Designing a minibinder against an insect MADF domain-containing protein

The target is a MADF domain-containing protein from Neoptera. Its sequence, which may cover just one domain, is: MMRWSEEETIRFVELYREKECLWKKSSAKYRNKNMRKAAEEDVVTKMGKQGFGVTELKQKIKIIRTTYNQEALKVKKSKISGAKPEDIYVPSIKWFGLMEEIMDNPTADNEGESMVRQNKLNSSSNKLHSYSCG

The binder starts as this 72-residue, three-helix miniprotein: QLSIEEKLSLVYQLAKHKNPETKEVVSEFLKIIKEDYIDLYYDDDDDDDDDEDEEDEILDMLELLIEFLQDQ

Structure prediction before any mutation:
Amino acid sequence: MMRWSEEETIRFVELYREKECLWKKSSAKYRNKNMRKAAEEDVVTKMGKQGFGVTELKQKIKIIRTTYNQEALKVKKSKISGAKPEDIYVPSIKWFGLMEEIMDNPTADNEGESMVRQNKLNSSSNKLHSYSCG
Amino acid sequence: QLSIEEKLSLVYQLAKHKNPETKEVVSEFLKIIKEDYIDLYYDDDDDDDDDEDEEDEILDMLELLIEFLQDQ
Repeated sequence: MMRWSEEETIRFVELYREKECLWKKSSAKYRNKNMRKAAEEDVVTKMGKQGFGVTELKQKIKIIRTTYNQEALKVKKSKISGAKPEDIYVPSIKWFGLMEEIMDNPTADNEGESMVRQNKLNSSSNKLHSYSCG
Repeated sequence: QLSIEEKLSLVYQLAKHKNPETKEVVSEFLKIIKEDYIDLYYDDDDDDDDDEDEEDEILDMLELLIEFLQDQ
């Protein structure tokens, strides 16, 4: 039963962010099993916590990503119906901003791909809209 | 209990009768889910344990959207 301080969690998120092959799906490195395994082992080593191995790392990543998504939805929900700025939900977790790049960054250095990403939304809607039931 | 495809279909069904602001929130999350779903479905030479964790993440996000849509 590992209970992490907020400072330990921030450090973990910073290490995770440095390992783009673990989260950046647009990168060919994301599908490279050897690079991913080496990155996981490096984070485990750098954290240096008792009982924290690769299995625990994967569980921690899952928890952090799930928590981020829950908080992000609360923020977006609070902005609906013309909410005043003081009524907008503000996540209390201090690592929320660090995770934004990881969770919402298709390609940080390419504005042209951002425009393509907007068009991908339309394609996804059309696919589901046009399916026929069997 | 429901598959990713079944939950996704339910999200679209629930969202189509909602106001534009609600649809926009759903669209933003669906962009993230779509990228994750495509990667999960593309399993050629990559034999690792991450597929189950990614599937669980997609299912969790879809459940959040379903609950959100049911409250709107």

The site on the target is mostly helical and rich in positive charge, including K25, R31, K58, K62, R65, K76 and K77. It also offers polar N69 and Q70 and nonpolar A72, L73 and I80. The binder meets it mainly with its second and third helices.

All structures and binding outcomes here come from a predictive model, not from measurement. Each design is compared with the parent sequence, meaning the best so far, and every change is made in the binder.

1. What happens when E35R reverses a charge in the second helix? The design scores above the parent sequence. E35 only grazes target K25, P106 and R117, whereas arginine hydrogen-bonds to the backbone of target M103. That bond may help, though the binder also shifts, and its E21 and D71 lose their links to target S81 and K77. The change is kept.

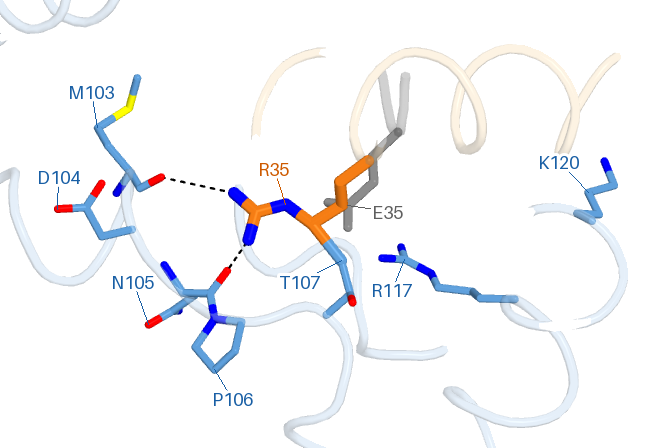
E35R near target M103, D104 and P106, with the old side chain gray, the new one orange and target residues blue. Here and below, any dashes link polar atoms that lie close in one sampled model; the description keeps to bonds found in a majority of the models.

2. How does a nonpolar side chain fare in the third helix, with E54L? It brings a predicted loss. The glutamate hydrogen-bonds to target Y30, while leucine merely brushes Y30 and K25, and the contacts around target K25 rearrange. An acid plausibly suits this positive neighborhood better. E54 stays.

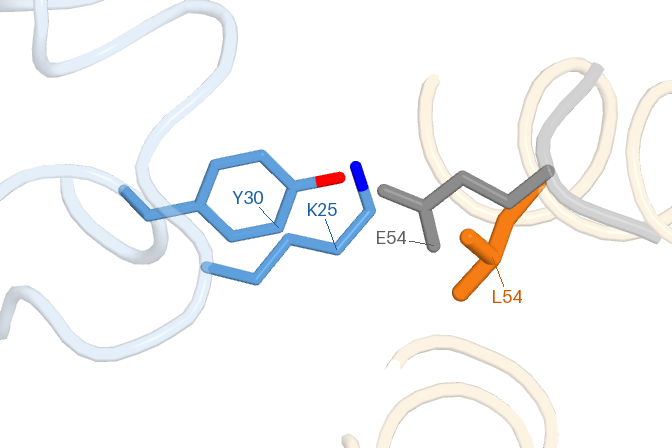
E54L beside target K25 and Y30.

3. What about D56V, a little farther along? This design scores below the parent sequence and is set aside. Aspartate lies against target K62 and forms a salt bridge with it. Valine has no charge and hardly reaches the lysine, which probably explains the drop.

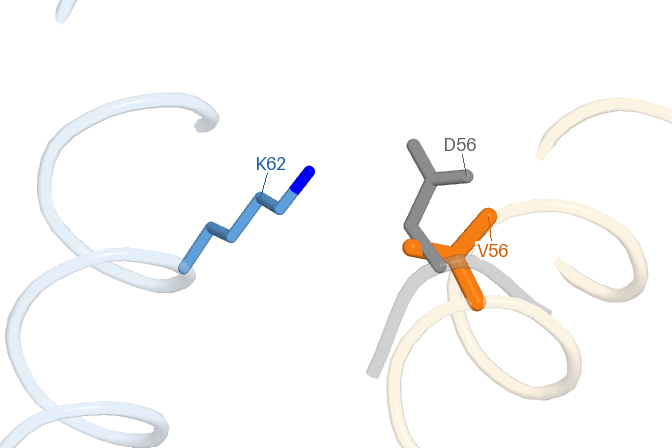
D56V beside target K62.

4. Does it matter if E28Q turns a second-helix acid into its amide? The design scores about level. A salt bridge to target K76 becomes a hydrogen bond, suggesting that a neutral polar partner can serve this lysine. The parent sequence stands.

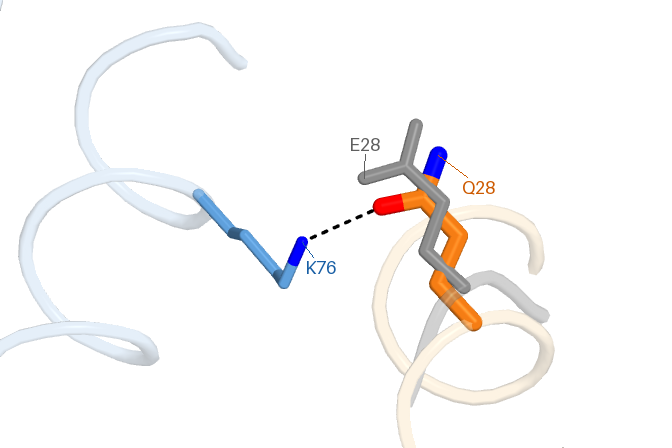
E28Q with target K76.

5. What do D49Q, D56E and D71E do together in the third helix? They give a predicted gain and are carried forward. Position 49 gives up a faint contact with target K58, and position 56 keeps its bridge to target K62. The longer E71 bridges to target K77, where D71 had no stable contact, and the shifted binder pairs D48 with target K33. The added pairings may help, but no single change can take the credit.

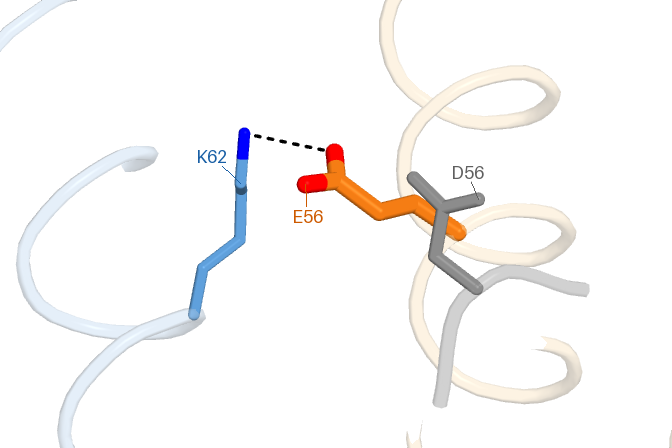
D56E next to target K62.

6. Where do Y12V, E21F, L30M and E56D leave the design? It scores below the parent sequence and is dropped. Position 12 has no lasting target contact either way, position 21 still rests on target I80, and position 56 still bridges to target K62. M30 loses the contact L30 made with target L128, but the contacts do not single out a cause.

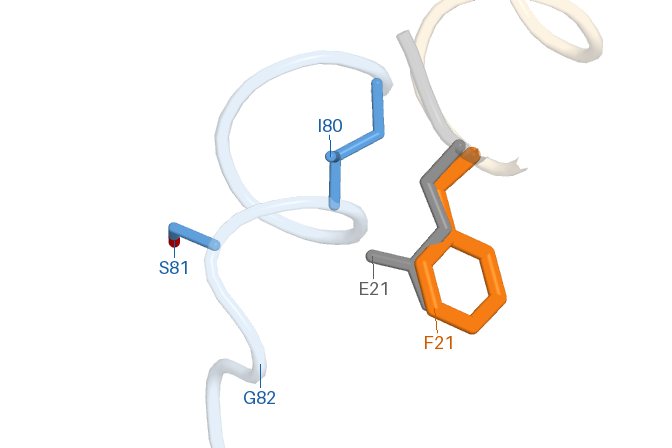
E21F near target I80, S81 and G82.

7. And if L8W, E21L and E57H alter all three helices? The predicted loss is large, and none is kept. W8 finds target L121, and L21 stays against target I80. Histidine still touches target R65 but lacks the salt bridge E57 made, and binder D48 parts from target K33. Since histidine cannot supply a negative charge, E57H is a reasonable suspect, though it is not tested alone.

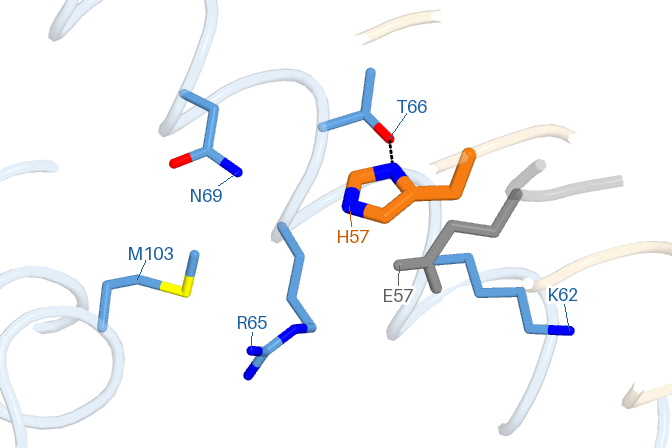
E57H among target K62, R65, T66 and N69.

8. What follows from E28V, L30I and L64A? The design scores far below the parent sequence and is discarded. Beforehand, E28 skims target K76, L30 meets target L128, and L64 lies on target N69 and Q70. Afterward, the binder cannot be placed reliably, so there are no new contacts to read. Shrinking L64 may remove useful packing, but that is a guess.

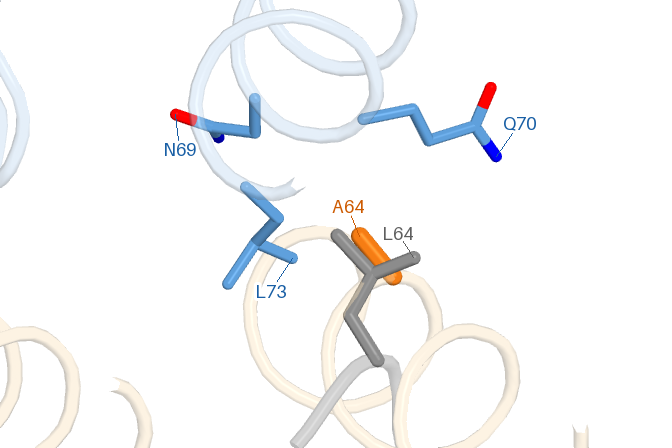
L64A with target N69, Q70 and L73.

9. How does the binder respond when E28Q, E54G and E56Q neutralize three acids? The result is a predicted loss. Position 28 still skims target K76, but G54 lets go of target Y30 and Q56 of target K62. Bridges to target K33 and K58 vanish too. Because E28Q alone made little difference earlier, the other two changes are likelier causes, and glycine may also loosen the helix. The acids remain.

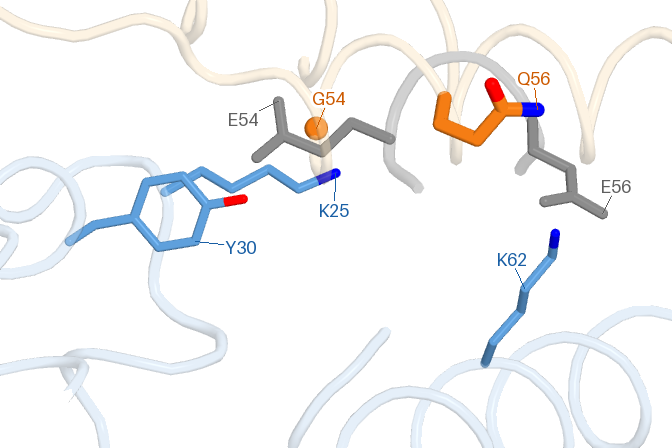
E54G and E56Q near target K25, Y30 and K62.

10. What does E28L do on its own? It scores below the parent sequence and is not adopted. Leucine settles against target K76, which the glutamate now only skims, so closer contact is not necessarily better. Taken with E28Q, this suggests that the lysine prefers a polar neighbor here.

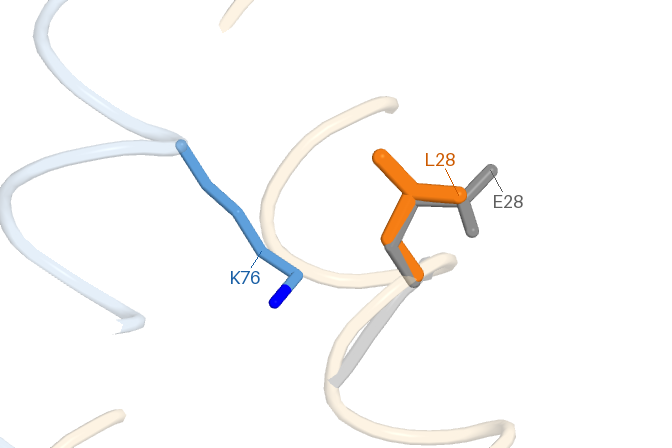
E28L beside target K76, with the old binder laid onto the new pose.

11. How do L8M, E21K and I32V compare with the parent sequence? They come out about even and are not retained. Position 8 loses a glancing contact with target Y131, and position 32 trades a light touch on target M103 for one on D104. K21 rests on target I80 as E21 did, so that contact probably depends more on the side chain's carbon stem than on its charge.

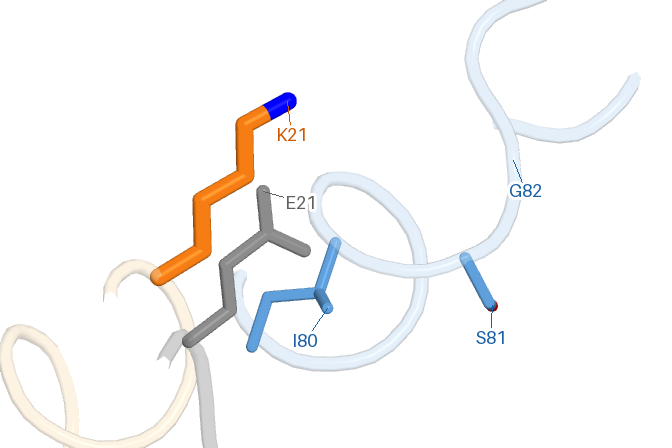
E21K near target I80, S81 and G82.

12. What does E54L do now that the parent sequence has Q49, E56 and E71? Again there is a predicted loss. Leucine leans on target K25 in place of the glutamate's hydrogen bond and packing with target Y30, and binder D36 loses its bridge to that lysine. Nonpolar contact seems a poor trade for these polar ones, and E54 stays.

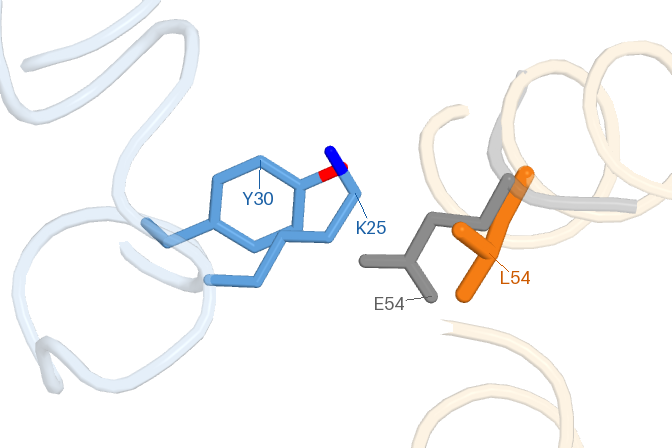
E54L with target K25 and Y30, the old binder overlaid on the new pose.

13. What comes of combining R35Q, Q49H and E54F? A large predicted loss rules them out. Position 35 moves from the edge of target M103 and D104 onto K25, and H49 gains contact with target Y30 and R36. However, F54 scarcely reaches target Y30, and binder D50 loses its bridge to target R36. Removing the acid at 54 fits the earlier losses, though it may not explain the size of this one.

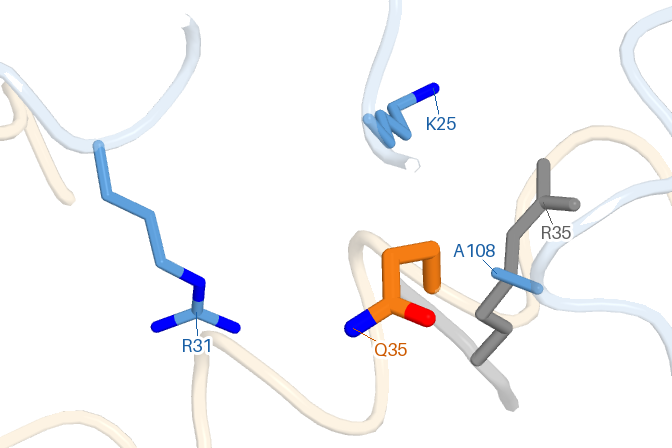
R35Q near target K25, R31 and A108, with the old binder superimposed on the new pose.

14. What about R35E, D53L and L64M, which include undoing the first change? The design scores above the parent sequence and replaces it. Position 35 touches the target only lightly either way. L53 trades a salt bridge to target K62 for packing along K58, Q59 and K62, while M64 keeps target N69 and Q70 and adds L73. As the binder shifts, D39 and D47 bridge to target K25 and K58, and Q49 hydrogen-bonds to the backbone of target T55. Broader packing and new pairings may both contribute. E54 loses its hydrogen bond to target Y30, so that particular bond appears dispensable.

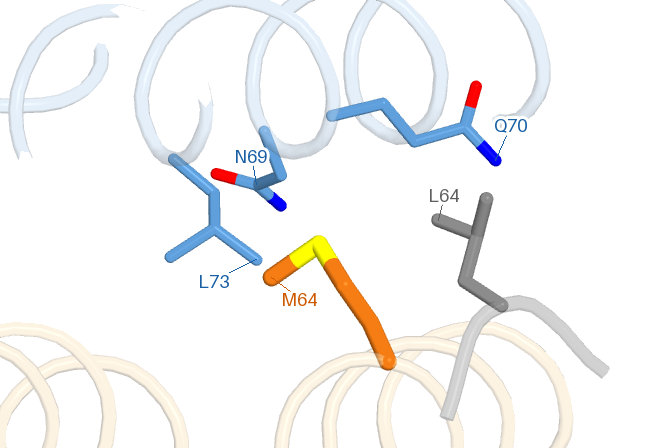
L64M with target N69, Q70 and L73.

15. Which way do Q13P, D60N and Q72L move the prediction? The design scores far below the parent sequence and is dropped. N60 loses the aspartate's bridge to target K62 and only brushes T66 and Q70. L72 settles onto target I80, but binder D47 and Q49 lose their links to target K58 and T55. Position 13 has no stable target contact either way, yet proline could disrupt the first helix. Lost charge, a disturbed fold or both may be responsible.

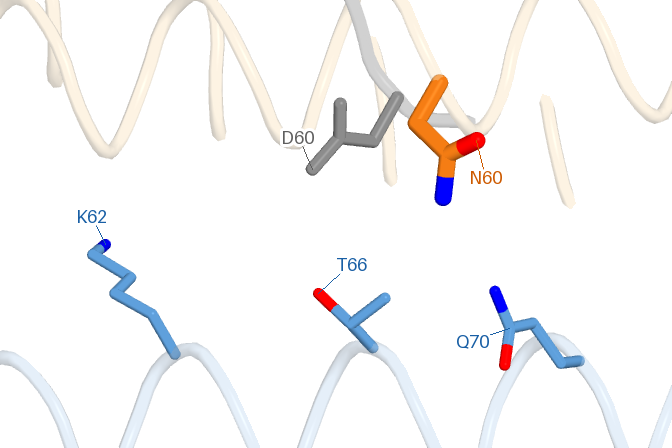
D60N near target K62, T66 and Q70.

16. What is the effect of S9G, A15I, D36L and Y37I in the first two helices? They bring a predicted gain and are kept. Positions 9, 15 and 37 have no lasting target contact before or after, and L36 gives up a bridge to target K25, merely grazing K25 and R65. Elsewhere, E35 closes onto target K25, E57 onto target K62, and D50 is no longer near the like-charged target E40. Less repulsion may help, but the changed residues' own contacts do not explain the gain.

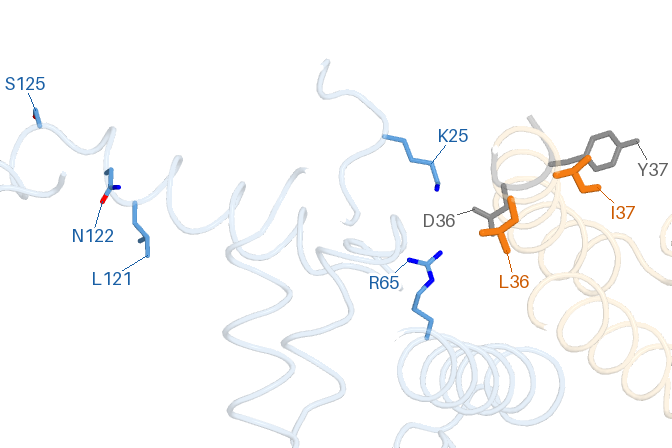
D36L and Y37I with target K25, R65 and L121.

Design 16 is the best overall and scores far above the start, with a confidently predicted interface. It carries S9G, A15I, D36L, Y37I, D49Q, D53L, D56E, L64M and D71E.

Its sequence is: QLSIEEKLGLVYQLIKHKNPETKEVVSEFLKIIKELIIDLYYDDDDDDQDDELEEEEILDMLEMLIEFLQEQ

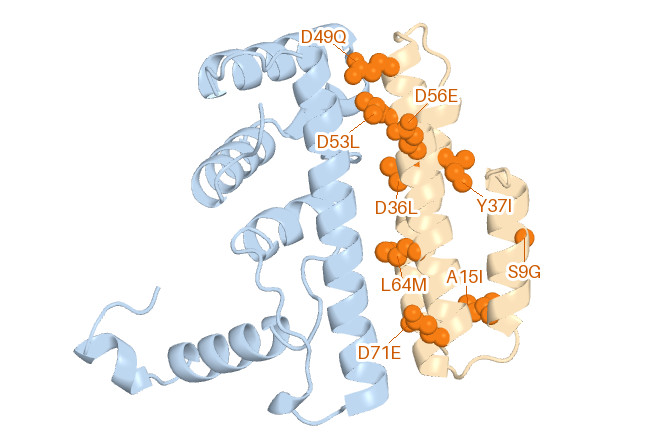
The whole final complex, with the target pale blue, the binder pale orange and side chains that differ from the start as orange spheres.

So what does this target want? The predictions favor acids facing its positive residues: binder D39 at target K25 and R31, D47 and D50 at K58, D60 at K62, E57 at R65, and E71 at K77. Opposite target K76, binder position 28 does about as well with glutamine as with glutamate.

They also favor substantial nonpolar side chains among those charges. Binder V25, F29, M61, M64 and F68 cover the target helix from N69 to I80, and L53 lies along target K58 and Q59. Several of these positions are never varied, so their support comes from modelled contacts alone.

The predictions argue against removing the acids at binder positions 54 and 56, even though neither is a main contact in the final complex, and against leucine at 28. Less certainly, because those changes come in groups, they disfavor neutralizing 57 or 60, shrinking 64, and putting proline in the first helix.